# Side-chain changes in a minibinder against a DUF985 protein

A phenylalanine at the very end of the chain marks the binding site on this target, a DUF985 domain-containing protein from Actinomycetota. Around it lie other aromatic side chains and several charged ones. The binder is a 66-residue miniprotein. All structures and outcomes described here are computed, and none is measured.

Target sequence: MTPEEAVELLDLAELPVEGGHWGQSWRSAEASAIYYLLRAPEFSGLHRLAHLEIYAYHAGAPLRMLLLHPDGEVREPVLGLDLAAGQRPQVAVEPGVWQASAPQGEWSLVGTVVVPPYTDDVVEFAKADDLVPRYPSHEDQIRRFARF

Starting binder: QYRMTVEQLMKALPEYIEQFEKNEAKIKAAGGRNRRLDAKSEEIAHRISQTLKMLKLAIEMEEEQQ

Backbone model:
């Protein structure tokens, strides 16, 4: 499967500023789900949700993630299939955790499920200058992934 | 730096509005009973709202630089 095939067959739409391609695959009172395709050098910029988001690996390169927890903990899981290398095909991002991600290769296709469903009032975008003091050993990563 | 600018975000809004209008026309042609088309309009509306939040942040940051 190529990224061009995924865009066509899954009916994904381009994100003109954010980069990447996405499409909603499910929406109900309980949850919403999307497909999300990233091609290097595209990335998902630092943001957080008030709702739970579960990532699932689908295809392509592993997805490298940066997670900044409210208690100051930083985690860098890799979403992928190489279990022996410590990759996992699912990663849960708890409400309030700052998240960013990028393909660890040419492209990655993932799905995410948001519980309760995604709405326009649950997302917050990061300013780098607000986050760096809270996670001082990760300044370079924060500035690389912050859109603001 | 991969920062989003006011100019980029202002250019994206008409593209999303056009996508919304096209999908609403499909709903009207289908008689308003297509669950998939209804979900698509909600999806696009969320993207418009998210873009407006980003635009507010971008404006604030550009004003702080003055």

The binder's N-terminal loop runs beside target R147 and F148, its first helix meets P16 and V17, and its second helix crosses the site from W22 to K127. Each variant is made from, and compared with, the template, which is the leading design at that point. Mutations are always in the binder.

## 1. E43Y and Q50M

This pair in the second helix is predicted to leave binding about unchanged. Binder Y43 stays against target W22 and Q24 and reaches Y118, but lacks the glutamate's hydrogen bond to the Q24 backbone. At position 50, methionine gives up a hydrogen bond to Y118 and lies against V123 as well as F125. Added nonpolar contact may offset the lost hydrogen bonds. The starting design remains the template.

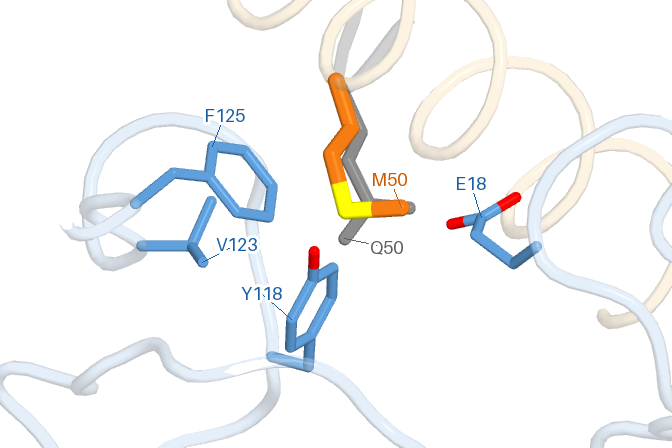
Q50M near target E18, Y118, V123 and F125, with the old side chain in gray, the new one in orange and target residues in blue. These views use one predicted model apiece and draw its polar contacts as dashes; only those that persist from model to model count as bonds in the text.

## 2. S49K and K53V

With S49K and K53V, the design is expected to be a weaker binder. Binder K49 replaces the serine's hydrogen bond to target D120 with a salt bridge. K53 had donated hydrogen bonds to the backbone of D120 and V123, whereas the short, nonpolar valine makes no lasting contact. That loss is a plausible cause, although the two mutations are not separated.

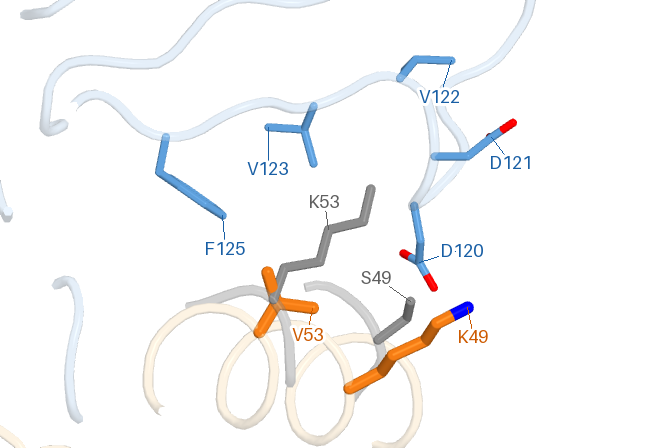
S49K and K53V beside target D120, D121, V123 and F125.

## 3. Y2N

Y2N, in the N-terminal loop, is predicted to be harmless. Both side chains rest against target F43. The tyrosine's backbone hydrogen bond to R147 gives way to a bond from asparagine to the R144 backbone, apparently an even exchange. The mutation is not kept.

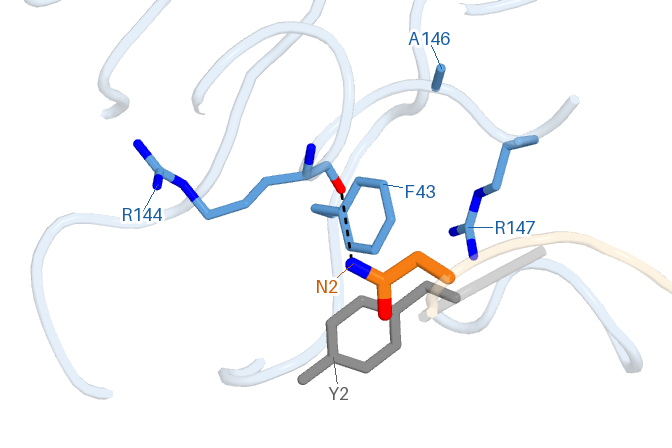
Y2N with target F43, R144 and R147.

## 4. Q50L

Q50L comes out level with the template in the prediction. Leucine keeps the contact with target F125 but cannot hydrogen-bond to Y118 as glutamine does. One helical turn away, binder H46 gains a hydrogen bond to D120. In this setting the leucine finds no new partner, and the template stays as it is.

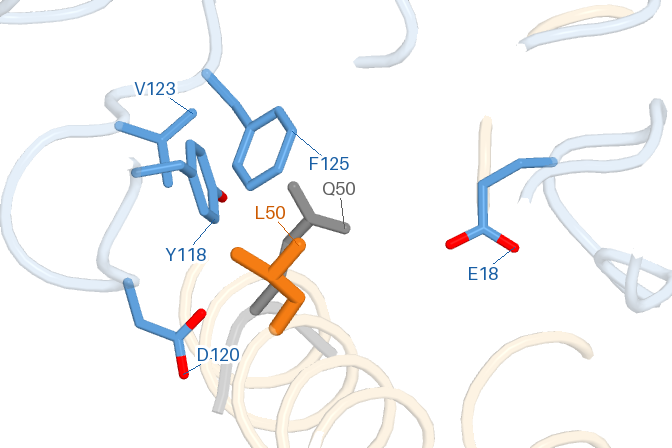
Q50L among target Y118, D120, V123 and F125.

## 5. Y2N and M4L

Together, Y2N and M4L are expected to enhance affinity. Binder N2 again bonds to the target R144 backbone. L4 loses the methionine's contact with E18 but still sits among V17, R147 and F148, and keeps the main-chain hydrogen bond with R147.

Because Y2N alone is neutral, the gain probably comes from M4L or from the combination. Leucine is less flexible than methionine and may fill this niche at a lower entropic cost. This variant becomes the template.

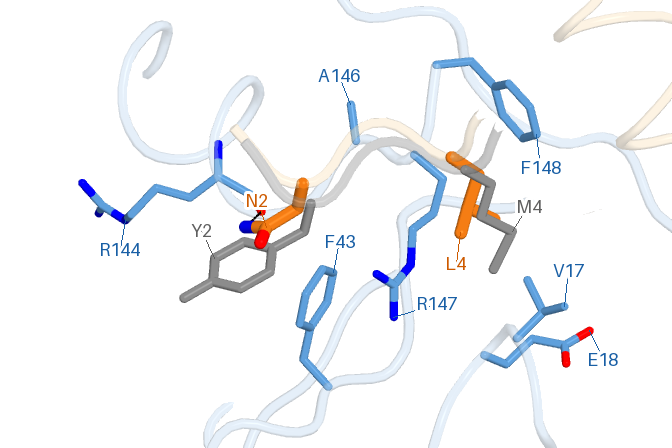
Y2N and M4L with target V17, F43, R144, R147 and F148.

## 6. L9H and S49R

The combination of L9H and S49R is predicted to diminish binding sharply. In the first helix, H9 still touches target V17, but puts a polar ring where leucine offered a hydrophobic surface. R49 trades the serine's hydrogen bond for a salt bridge with D120, and binder L4 loses contact with F148.

Disturbed packing around V17 and F148 could contribute. This variant and variant 2 also share a long, basic residue at position 49, though neither isolates it.

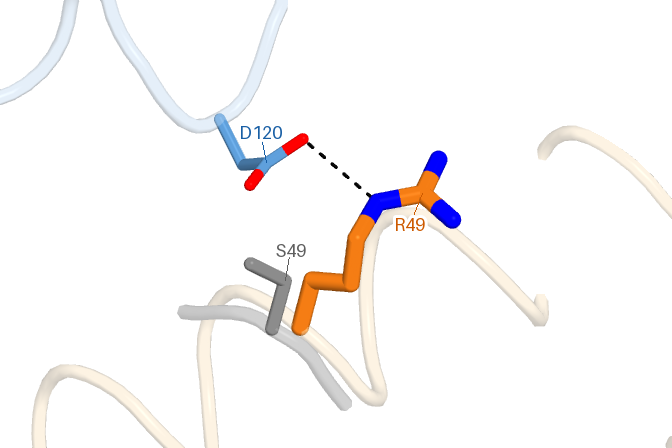
S49R next to target D120.

## 7. M54S

M54S is expected to reduce affinity. From the second helix, binder M54 spreads across target E18, F125 and F148. Serine touches V17 and F148 but no longer reaches E18 or F125. A small polar group probably leaves the space between the phenylalanines underfilled. Binder K53 also shifts, gaining a salt bridge with D120 and losing its bond to the V123 backbone.

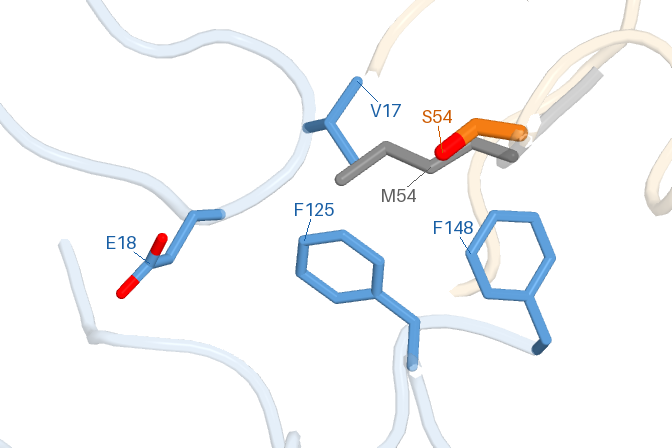
M54S with target V17, E18, F125 and F148.

## 8. R47I

R47I makes no appreciable difference to predicted binding. Isoleucine lies against target L15 and W22, just as the arginine does, which suggests that the positive charge is dispensable here. The template retains R47.

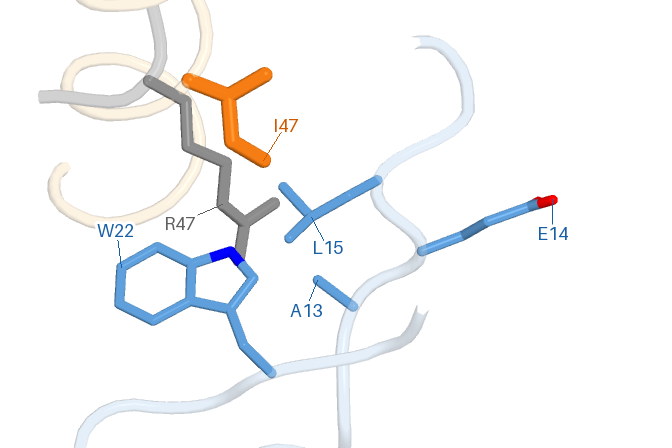
R47I beside target L15 and W22.

## 9. R3S and K40F

The variant carrying R3S and K40F is expected to bind about as well as the template. Binder R3 rests against target R147, while serine only grazes the end of the target chain. In the second helix, F40 exchanges the lysine's salt bridge and backbone hydrogen bond with D11 for contact with A13, W22, G23 and Q24.

Elsewhere, binder K26 takes over the pairing with D11, and E64 loses its salt bridge to K127. These gains and losses appear to cancel, and neither mutation is kept.

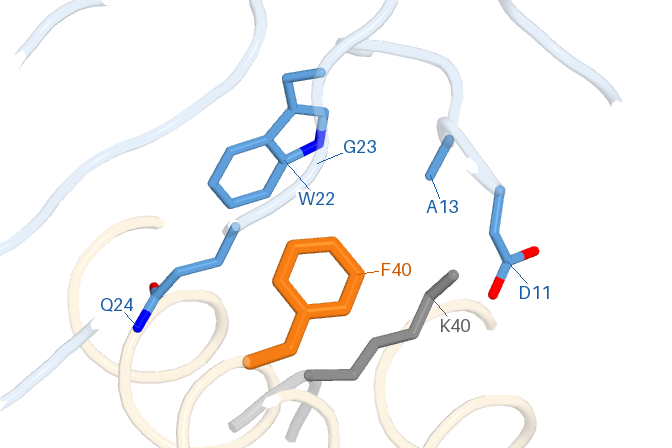
K40F with target D11, A13, W22, G23 and Q24.

## 10. K53Q

K53Q is predicted to be harmless. Glutamine keeps the hydrogen bond to the target D120 backbone and lets go of V123. A neutral donor thus seems able to stand in for lysine, which the valine of variant 2 cannot do. The template keeps K53.

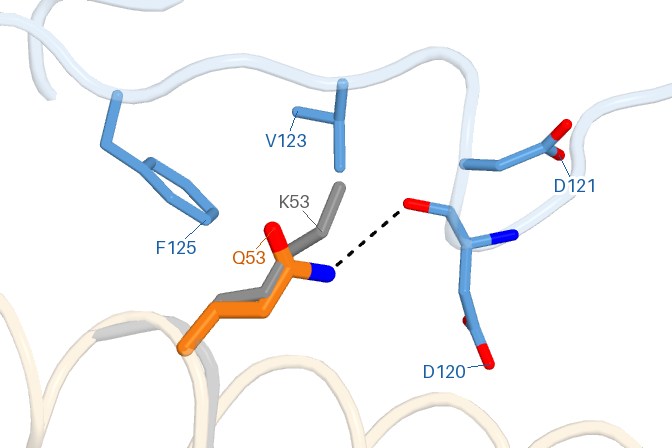
K53Q near target D120 and V123.

## 11. E15M and R47S

E15M with R47S comes out neither ahead nor behind in the prediction. In the first helix, M15 touches target P16 as the glutamate does. S47 makes only faint contact with L15 and W22, so covering these residues from position 47 appears to contribute little. The template is unchanged.

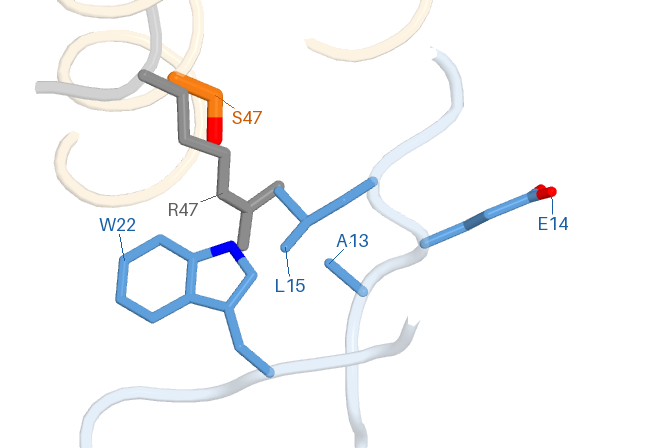
R47S facing target L15 and W22.

## 12. Y16F and R47L

Predicted affinity holds steady with Y16F and R47L. Binder F16 stays against target P16, suggesting that the ring suffices without its hydroxyl. L47 keeps L15 but loses W22, and a salt bridge between binder R36 and target D11 disappears without evident cost. Neither mutation is carried forward.

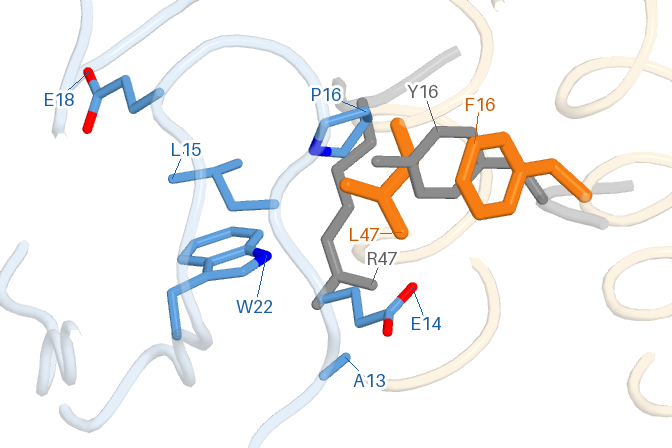
Y16F and R47L with target L15, P16 and W22.

## 13. H46T and M61V

H46T and M61V, both in the second helix, are predicted to boost binding. Threonine contacts target Y118, where the histidine touched T119. Valine keeps the methionine's contact with K127 but loses F148, which binder A58 now meets.

Both new side chains are smaller and may let the helix settle more closely, though neither can be credited alone. This variant becomes the template.

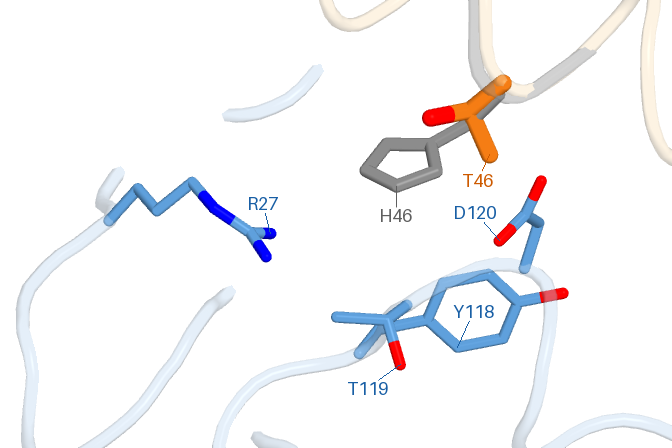
H46T with target Y118, T119 and D120.

## 14. Q8K and K53E

Q8K with K53E comes out behind in the prediction. Binder Q8 only brushes target V17, so little contact is lost when lysine makes none. The change at position 53 is larger: glutamate loses the hydrogen bonds to the D120 and V123 backbone, along with the contact with F125.

A carboxylate cannot donate to backbone carbonyls, and nearby D120 and D121 may repel it. K53E is therefore the likelier cause, consistent with variants 2 and 10.

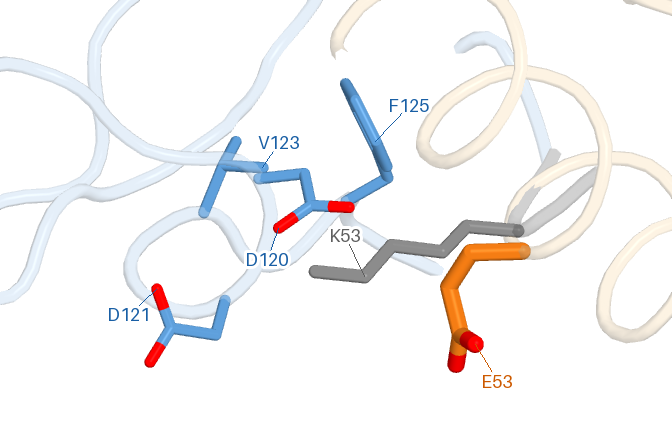
K53E near target D120, D121, V123 and F125.

## 15. E15R

The charge reversal E15R has no clear effect on predicted binding. Arginine keeps the contact with target P16 and adds a salt bridge to E14. Such a pair at the rim of an interface competes with water, which may explain why it adds nothing. E15 stays in the template.

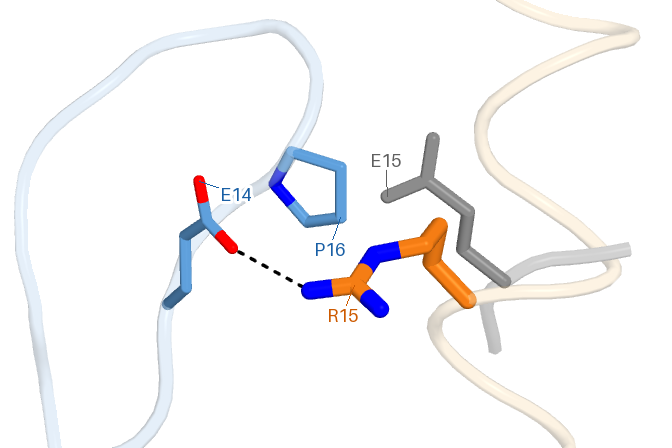
E15R with target E14 and P16.

## 16. N2Y and T46M

With N2Y and T46M, the design is expected to be neither a stronger nor a weaker binder. Binder Y2 recovers its backbone bond to target R147 in place of the asparagine's bond to R144, mirroring variant 3. M46 touches both Y118 and T119. Its tolerance suggests that small size at position 46 is not the whole explanation for variant 13. The template is retained.

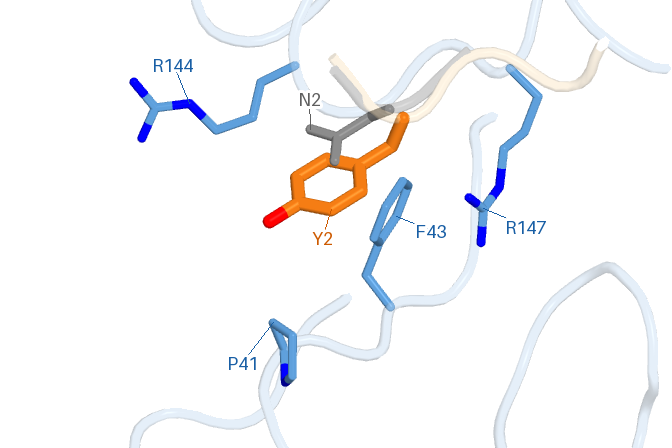
N2Y beside target F43, R144 and R147.

## 17. R47A

R47A is predicted to be harmless, though not helpful. Alanine is too short to hold contact with target L15 or W22, and binder Q50 also stops lying against Y118. With the isoleucine, serine and leucine variants, this indicates that the side chain at position 47 matters little. The arginine remains.

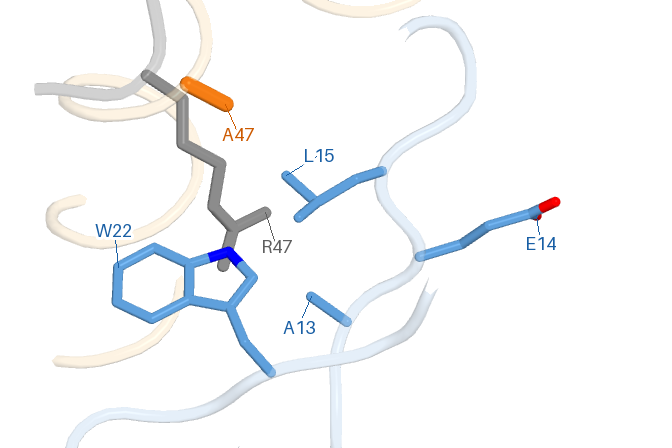
R47A opposite target L15 and W22.

## 18. Q50L

On the current template, Q50L is expected to give a stronger binder. Leucine forfeits the hydrogen bond to target Y118 but nestles among Y118, D120, V123 and F125. Binder T46 moves from Y118 to D120, and R47 gains a salt bridge with E18.

In variant 4, the same mutation reaches only F125 and is neutral. The mutations adopted since then, perhaps the neighboring H46T in particular, may let leucine sit deeper in this largely hydrophobic patch. This variant becomes the template.

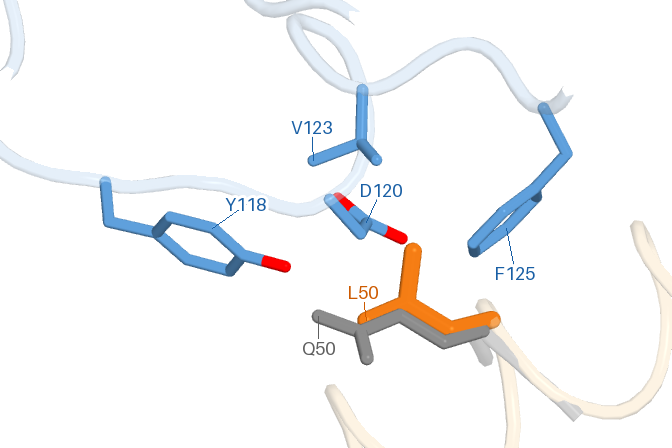
Q50L surrounded by target Y118, D120, V123 and F125.

## 19. A39R and L50Q

A39R and L50Q together are predicted to be harmful. Binder A39 has no persistent partner, and the arginine only skims target R27, a residue of like charge. Q50 restores the hydrogen bond to Y118 and touches V123 and F125, but loses D120. Reversing the gain of variant 18 could account for the decline, although A39R may contribute. The template keeps L50.

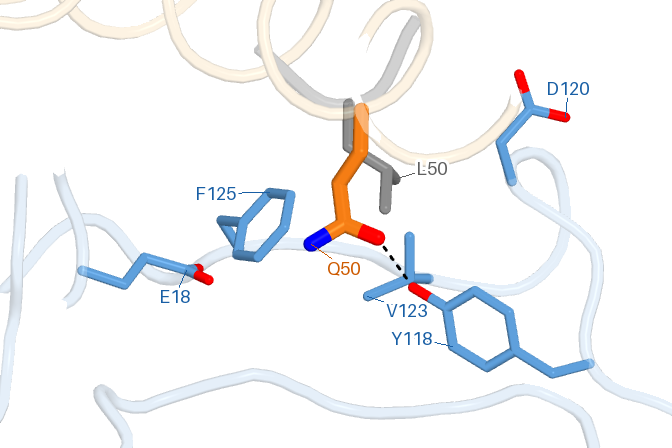
L50Q with target Y118, D120, V123 and F125.

## The resulting design

Variant 18 is the best design overall. It carries Y2N, M4L, H46T, Q50L and M61V, is expected to be a much stronger binder than the starting design, and has a confidently predicted interface.

Final binder: QNRLTVEQLMKALPEYIEQFEKNEAKIKAAGGRNRRLDAKSEEIATRISLTLKMLKLAIEVEEEQQ

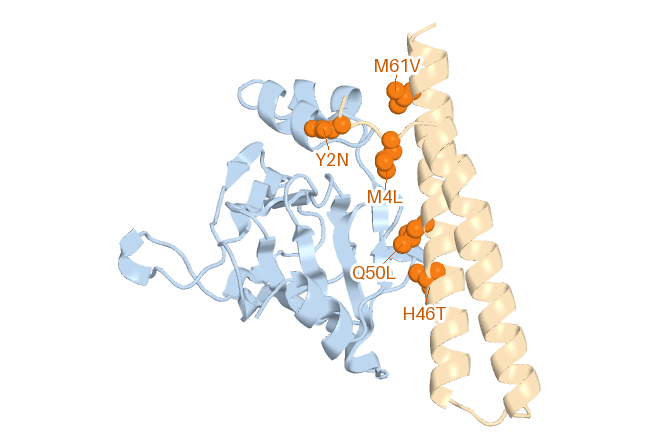
The whole final complex, with the target in pale blue, the binder in pale orange and the side chains that differ from the start as orange spheres.

## What the target wants from a binder

The predictions favor hydrophobic coverage of target V17, V123, F125 and F148. Binder L4 fits beside V17 and F148 while its backbone pairs with R147. M54 spans F125 and F148, supported by L57. Leucine at position 50 fills the patch formed by Y118, V123 and F125, though its advantage appears only on the later template, which includes T46 and V61.

At the polar edge, the predictions favor a hydrogen-bond donor at binder position 53, either lysine or glutamine, directed at the target D120 backbone. S49 bonds to the same aspartate. Binder positions 2, 15 and 47 tolerate varied side chains.

The clearest change to avoid is shrinking M54 to serine. Valine or glutamate at position 53, lysine or arginine at 49, and histidine at 9 also warrant caution, although each appears only in a disfavored pair of mutations. An added salt bridge, whether to target E14 or D120, is no guarantee of higher predicted affinity.